Antibody variants against Streptomyces immunity protein Imm1

The target is Imm1, an immunity protein from Streptomyces. The site combines a helix at its C-terminal end with neighbouring strands and a short loop.

Target sequence: MSTASEVRSLSVCARWHDGLVADLERIAAEITAYVRALDESTTLRHHFRHADEEGGLWYIEAVPDRGELTVIKQAELTSAGQLHRYSWEHLEDEHGGLTDRAIDPEEDPLEAIPVEEFQRVWTR

The binder is an antibody Fv with a heavy chain (HC) and a light chain (LC). Its starting sequences are: VH: EVQLVQSGAEVKKPGSSVKVSCKASGYTFTNYYISWVRQAPGQGLEWMGEIRPGLGLTYYAQKFQGRVTITADESTSTAYMELSSLRSEDTAVYYCARSEVGDFFLFEYWGQGTLVTVSS VL: NFMLTQPHSVSESPGKTVTISCTRSSGSIGSNDVQWYQQRPGSAPTTVIYRNSERPSGVPDRFSGSIDSSSNSASLTISGLKTEDEADYYCQSGDISSLDTVFGGGTKLTVL

Predicted structure:
Amino acid sequence: MSTASEVRSLSVCARWHDGLVADLERIAAEITAYVRALDESTTLRHHFRHADEEGGLWYIEAVPDRGELTVIKQAELTSAGQLHRYSWEHLEDEHGGLTDRAIDPEEDPLEAIPVEEFQRVWTR
Amino acid sequence: EVQLVQSGAEVKKPGSSVKVSCKASGYTFTNYYISWVRQAPGQGLEWMGEIRPGLGLTYYAQKFQGRVTITADESTSTAYMELSSLRSEDTAVYYCARSEVGDFFLFEYWGQGTLVTVSS
Amino acid sequence: NFMLTQPHSVSESPGKTVTISCTRSSGSIGSNDVQWYQQRPGSAPTTVIYRNSERPSGVPDRFSGSIDSSSNSASLTISGLKTEDEADYYCQSGDISSLDTVFGGGTKLTVL
């Protein structure tokens, strides 16, 4: 299984390639609009933390979306203490990107956390 | 130029409270966490807690939970740390420090320190 | 949670090189970046090394930082020692699992 960072980068591009070469700017705009709509319309939020194999931590905010949990905010705190944040306002950069894969708390190695813990990292 | 300027030294009796101020200038006050760190005489540095001004988000080291209160006043760009139920071992220099963006644990800018002496 | 252990004091002559160690009690020293602060008497700490080995603007290149996984330690090295380098030096790291800030106990550098 690819690292979460590699999977998210490839998933953003692969999800919108449906047999045709797509305009990357148009695909990014569609993802932005979709995630923004979820962010603006959803009150129920779940927060998780995930330890990666390199000693870093991932903090995510996810919302219910058609029977799954969709990630709308993602903070990557490297083991070194460096912080990279992704949302509909900033989908990706040279350090990673917002995952578009639905998460499953039963299958994924995620720890549920209080919103206060997520907020401490997200608002840094 | 980023500056953090703290209130003057204080002498307190055991059982009382002290409130130290930290006035920030040279940057957007509400965009950065401010931490409080103390140093007892001849000893090392000890992190007490932090605040994100504007959002009112505060976090405290477990050792100080229940005795420390950290607040901020956006209109004066000033953070405050109040320590209650003072004991002689609370005698220390108290510093405010600004956390950097992108480096969660780095403190680049520090206040000049405020000596709080707790004696009977 | 882990501790960072430093020697209580080190001394060396002007012009020489000194190394201050910072040993991590549990987990790998390489897991979290190490910062180094200089504190002169009566003054607030100032950063001399961050991210293990980076120097802030204005810090001379005779200050360097390194990590040694075999001894599970970080080191601050000051070459070409000057009398103004006489100060207390603290290593510091973060524990990302608890988000706690951890300081070493400090090392007094005397320049004789």

Numbering runs sequentially along each chain and follows no antibody scheme. Binder residues carry HC or LC, and residues without a chain label belong to Imm1. Every structure and binding outcome here comes from computation, with no experiment behind it.

In the starting model, HC Glu50 forms salt bridges with the target's Arg120 and Arg124, while HC Tyr33 lies against Thr123 and Arg124. HC Phe104 contacts Leu77, Val121 and Arg124, and the LC meets the loop at Ser79 and Ala80. Each step is compared with the reference, the best design so far, which at first is the starting design.

Step 1 combines HC L55H with LC R51H and gives a predicted loss. In the reference, HC Leu55 rests against Thr123 and LC Arg51 against Gln82. The variant cannot be placed reliably on the target, so its contacts are unknown. A rigid, polar histidine may replace either side chain poorly, but the two effects cannot be separated.

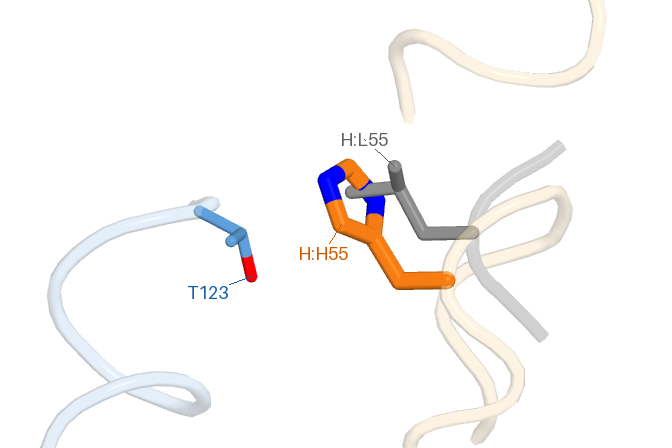
HC L55H beside Thr123, with the old side chain in gray, the new one in orange and the target in blue. The close-ups each come from a single predicted structure, whose polar contacts are dashed; the text counts only contacts that most of the models share.

Step 2 makes HC G102H and LC D33V, and the result is a predicted loss. HC His102 keeps glycine's backbone hydrogen bond with Leu83 and adds another to that residue. LC Val33 still touches Ala80 but loses the backbone bond to it. The bonds from HC Phe104 to Gly81 and LC Asn32 to Ser79 also go, as does the LC Ile96 contact with Gly56. A looser hold on the target loop plausibly outweighs the added bond.

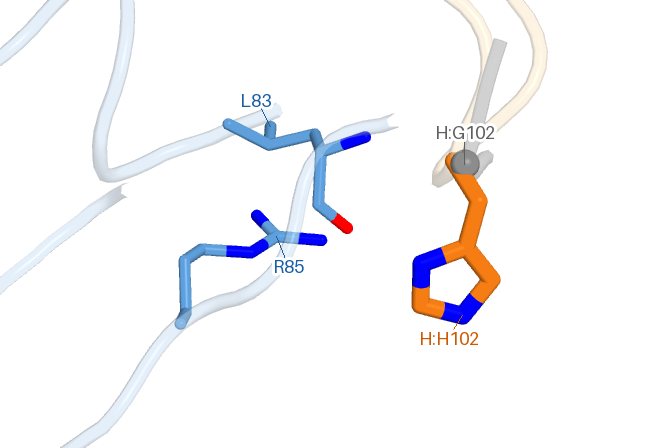
HC G102H with target residues Leu83 and Arg85.

Step 3, HC Y33Q alone, brings a large predicted loss. The tyrosine hydrogen-bonds to Thr123 and lays its ring against Thr123 and Arg124, whereas the glutamine variant has no dependable binding mode. Glutamine can also form hydrogen bonds, so the missing aromatic surface is the likelier problem.

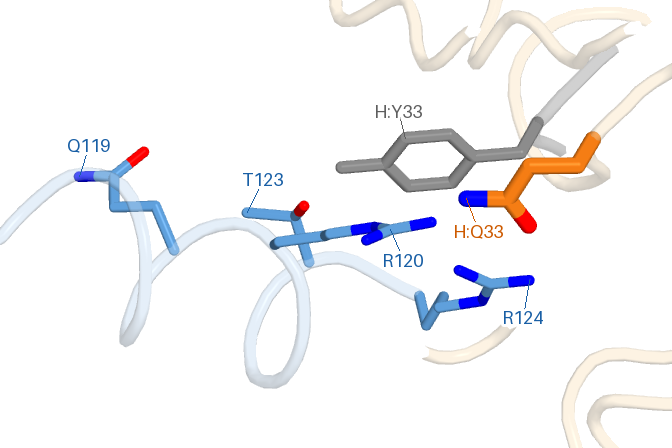
HC Y33Q with target residues Gln119, Arg120, Thr123 and Arg124.

Step 4 pairs HC Y33F with HC F104P, for a large predicted loss. The modelled complex is too uncertain to read. Phenylalanine keeps the ring at HC 33 but lacks the hydroxyl for bonding to Thr123. Proline at HC 104 removes the ring that touches Leu77, Val121 and Arg124, and its constrained backbone may disrupt the bond with Gly81. Either change could be responsible.

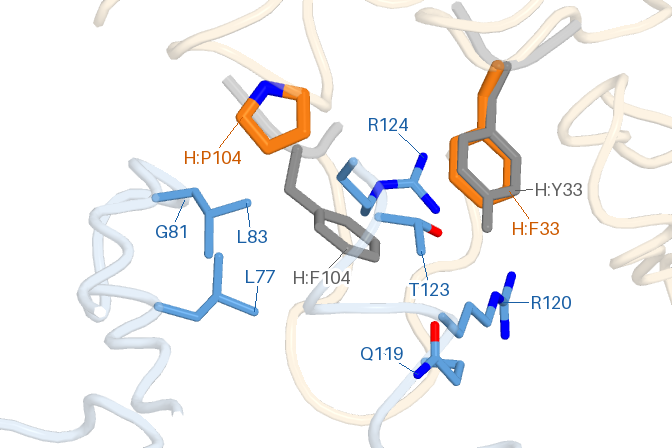
HC F104P and HC Y33F with target residues including Leu77, Gly81, Thr123 and Arg124.

Step 5 introduces HC E50R and HC S99T, and a large predicted loss follows. In the reference, HC Glu50 pairs with both arginines and HC Ser99 hydrogen-bonds to Arg124. No trustworthy arrangement emerges for the variant. Repulsion from a positive charge placed beside two arginines is the natural suspect, although the threonine is not tested separately.

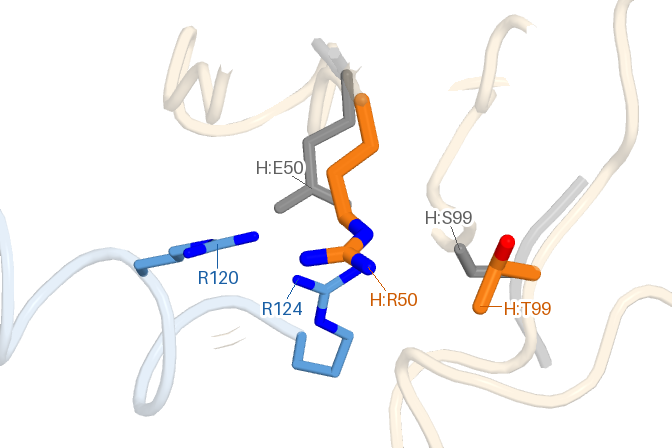
HC E50R and HC S99T near Arg120 and Arg124, with the variant overlaid on the reference pose.

Step 6 combines HC Y33W and HC V101Q and yields a predicted gain. HC Trp33 retains a hydrogen bond to Thr123 and lies against both Arg120 and Arg124. Where HC Val101 only grazes Arg85, glutamine bonds to it through the backbone and also contacts Arg124. Nearby, HC Arg52 gains a bond to Thr123 and LC Ser31 one to Ala80, while HC Tyr59 loses its bond to Arg120. A broad indole ring suits the flat faces of arginines, but the credit belongs to the pair. Both changes enter the reference.

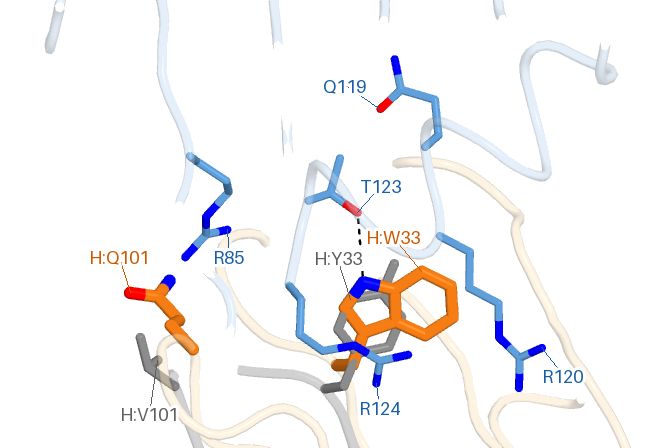
HC Y33W and HC V101Q with target residues including Arg85, Arg120, Thr123 and Arg124.

Step 7 makes HC E50Y and LC S31Y, with a large predicted loss. Tyrosine cannot reproduce the salt bridges of HC Glu50, and at LC 31 it may crowd the loop where serine's backbone bonds to Ser79 and Ala80. The variant's placement is unresolved, so both explanations remain inferences.

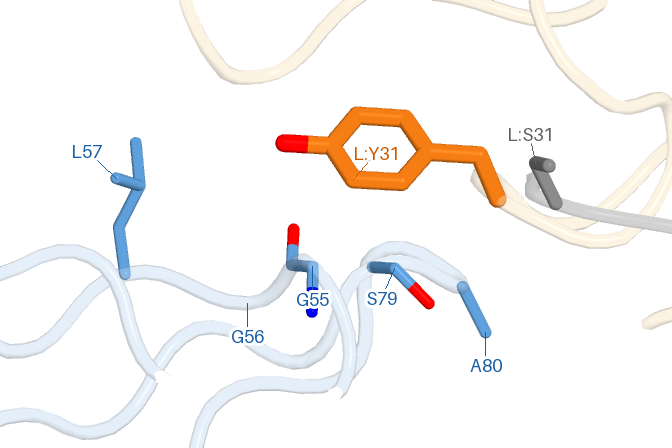
LC S31Y, overlaid on the reference pose, near target residues Gly55, Gly56, Leu57, Ser79 and Ala80.

In step 8, LC L99R causes a large predicted loss. The leucine sits against Arg120 and bonds to it through the backbone. With arginine there, the model settles on no convincing complex, probably because a nonpolar neighbour of Arg120 has become a like charge.

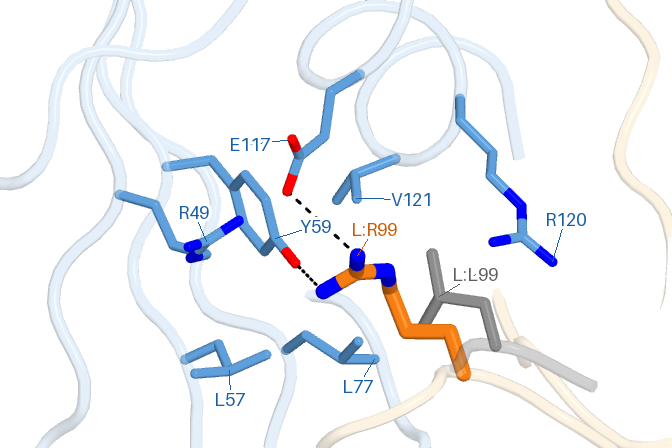
LC L99R with target residues including Leu57, Leu77, Glu117, Arg120 and Val121.

Step 9 joins HC F105A to LC I96L, and the predicted loss is large. Alanine gives up the contact of HC Phe105 with Gly81. LC Ile96 reaches the target's Gly56, Leu57, Leu77 and Ser79, but leucine keeps only Leu77. Hydrogen bonds from LC Ser31 to the loop and HC Ser99 to Arg124 disappear too. Leucine and isoleucine are the same size, so branching may matter here, though the lost ring could equally explain the outcome.

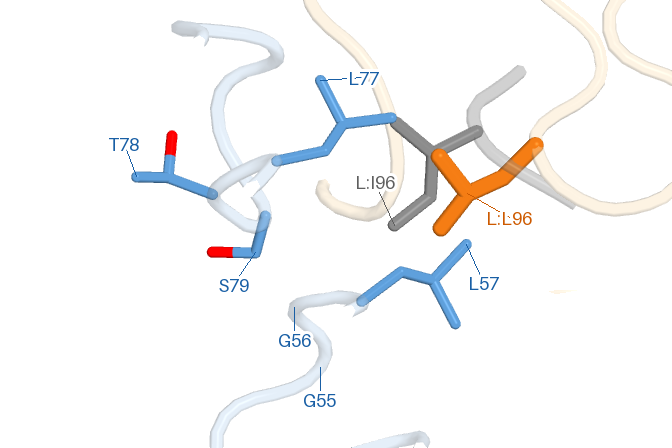
LC I96L with target residues including Gly56, Leu57, Leu77 and Ser79.

Step 10, HC S99Y, leaves predicted binding essentially unchanged. Tyrosine trades serine's hydrogen bond to Arg124 for packing against it. The HC Phe104 backbone gains a bond to Arg124, while HC Gln101 loses touch with that arginine and LC Ile96 with Gly56. These effects appear to cancel, and the reference keeps serine.

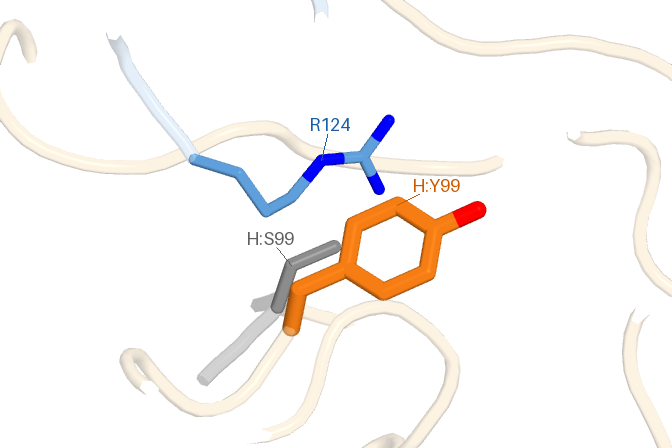
HC S99Y beside target residue Arg124.

Step 11 makes HC S99M and LC N32V, producing a predicted gain. Methionine also replaces the serine bond with packing against Arg124, and HC Phe104 again gains its backbone bond, but this time HC Gln101 keeps its contact. A flexible side chain may fit more easily than a ring. LC Val32 only brushes the loop, and the bonds from LC 31 and LC 32 to Ser79 are lost, so its contacts suggest no benefit. Neither change is isolated, and both carry forward.

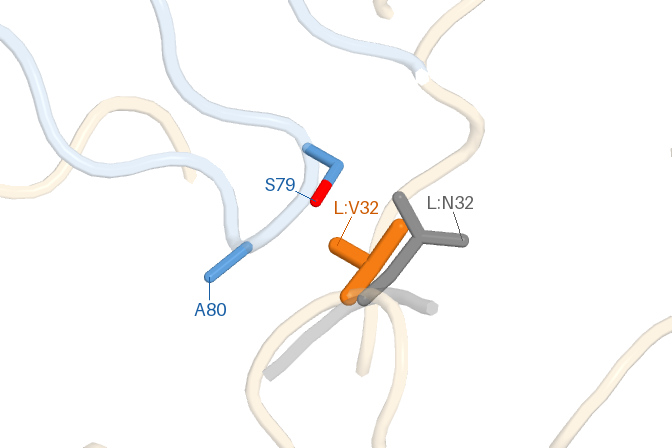
LC N32V beside target residues Ser79 and Ala80.

With HC M99W, step 12 shows a large predicted loss. Tryptophan contacts Arg124 as methionine does, but HC Gln101 loses both its bond to Arg85 and its contact with Arg124. Tyrosine disturbs the same neighbour less, which suggests that this position has limited room for rigid bulk.

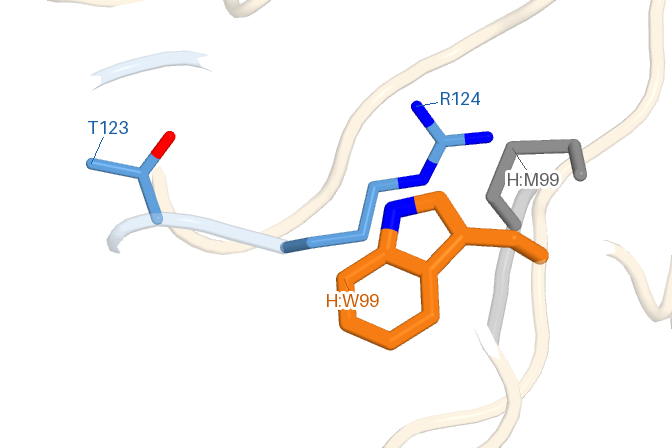
HC M99W with target residues Thr123 and Arg124.

Step 13 pairs LC R51K with LC S98R and comes out as a predicted loss. Lysine scarcely reaches Gln82, against which LC Arg51 rests. LC Arg98 preserves serine's backbone bond to Arg120 and adds no contact. Weaker packing at Gln82 or extra positive charge near an arginine-rich patch could account for the result.

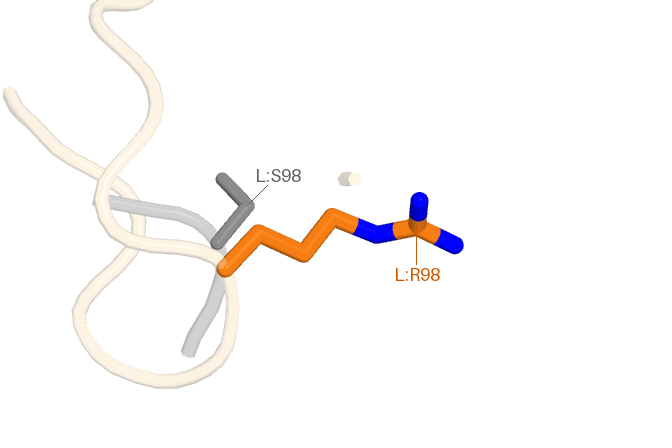
LC S98R, with no target residue close enough to be drawn.

Step 14 introduces HC Y59L and HC D103T, giving a large predicted loss. HC Tyr59 bonds to the Glu116 backbone and lies against Arg120, while HC Asp103 only skims Gly81 and Gln82. The variant cannot be positioned with confidence. Losing tyrosine's ring and hydroxyl seems the likelier cause, but aspartate might also support the shape of its own loop.

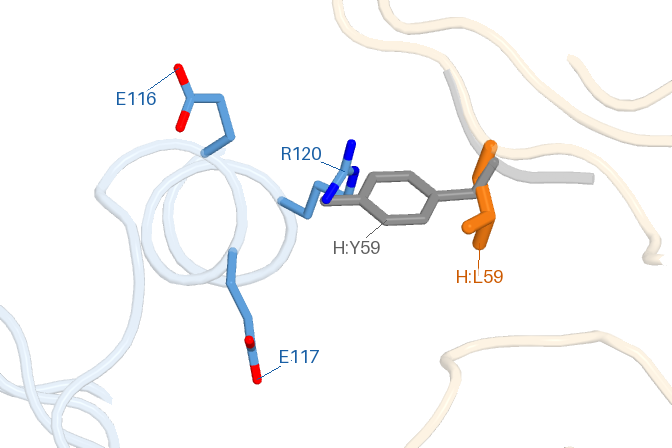
HC Y59L with target residues Glu116, Glu117 and Arg120.

Step 15, HC E100S, gives a predicted gain. Both glutamate and serine make only marginal contact with Arg124, and backbone bonds from LC Ser31 to Ala80 and from LC Ser98 and LC Leu99 to Arg120 are lost. The contacts do not explain this outcome. The change joins the reference.

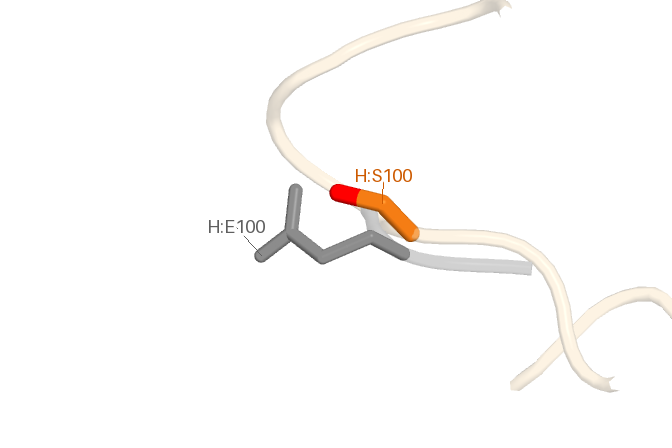
HC E100S, with no target residue near enough to appear.

The best design overall carries HC Y33W, S99M, E100S and V101Q with LC N32V. It shows a large predicted gain over the start, and its interface is modelled with confidence.

Final sequences: VH: EVQLVQSGAEVKKPGSSVKVSCKASGYTFTNYWISWVRQAPGQGLEWMGEIRPGLGLTYYAQKFQGRVTITADESTSTAYMELSSLRSEDTAVYYCARMSQGDFFLFEYWGQGTLVTVSS VL: NFMLTQPHSVSESPGKTVTISCTRSSGSIGSVDVQWYQQRPGSAPTTVIYRNSERPSGVPDRFSGSIDSSSNSASLTISGLKTEDEADYYCQSGDISSLDTVFGGGTKLTVL

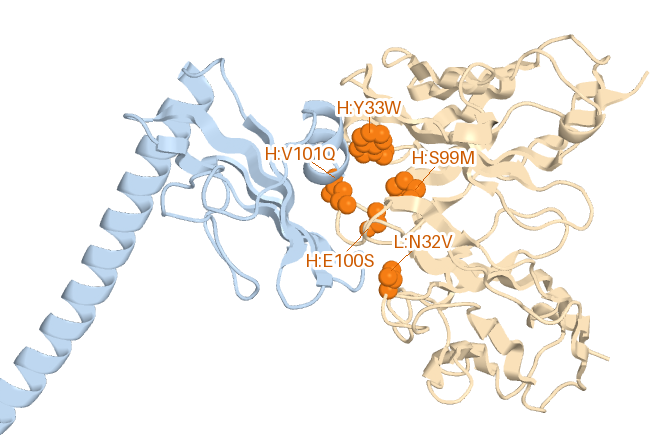
The final complex, with Imm1 in pale blue, the binder in pale orange and side chains that differ from the start as orange spheres.

Against Imm1, the predictions favor a binder built around Arg120, Thr123 and Arg124. That means an acid at HC 50, aromatic rings able to hydrogen-bond at HC 33 and HC 59, and a nonpolar leucine at LC 99. The preferred combination includes tryptophan at HC 33, flexible methionine at HC 99, serine at HC 100 and glutamine at HC 101. Along the strands and loop, they favor keeping HC Phe104, HC Phe105, LC Ile96 and LC Arg51 for packing, together with backbone bonds to Ala80, Gly81 and Leu83.

The clearest things to avoid, each computed as a single change, are glutamine at HC 33, tryptophan at HC 99 and arginine at LC 99. Paired changes argue, less directly, against removing the HC 50 charge, stripping away the interface's aromatic rings or reshaping LC Ile96.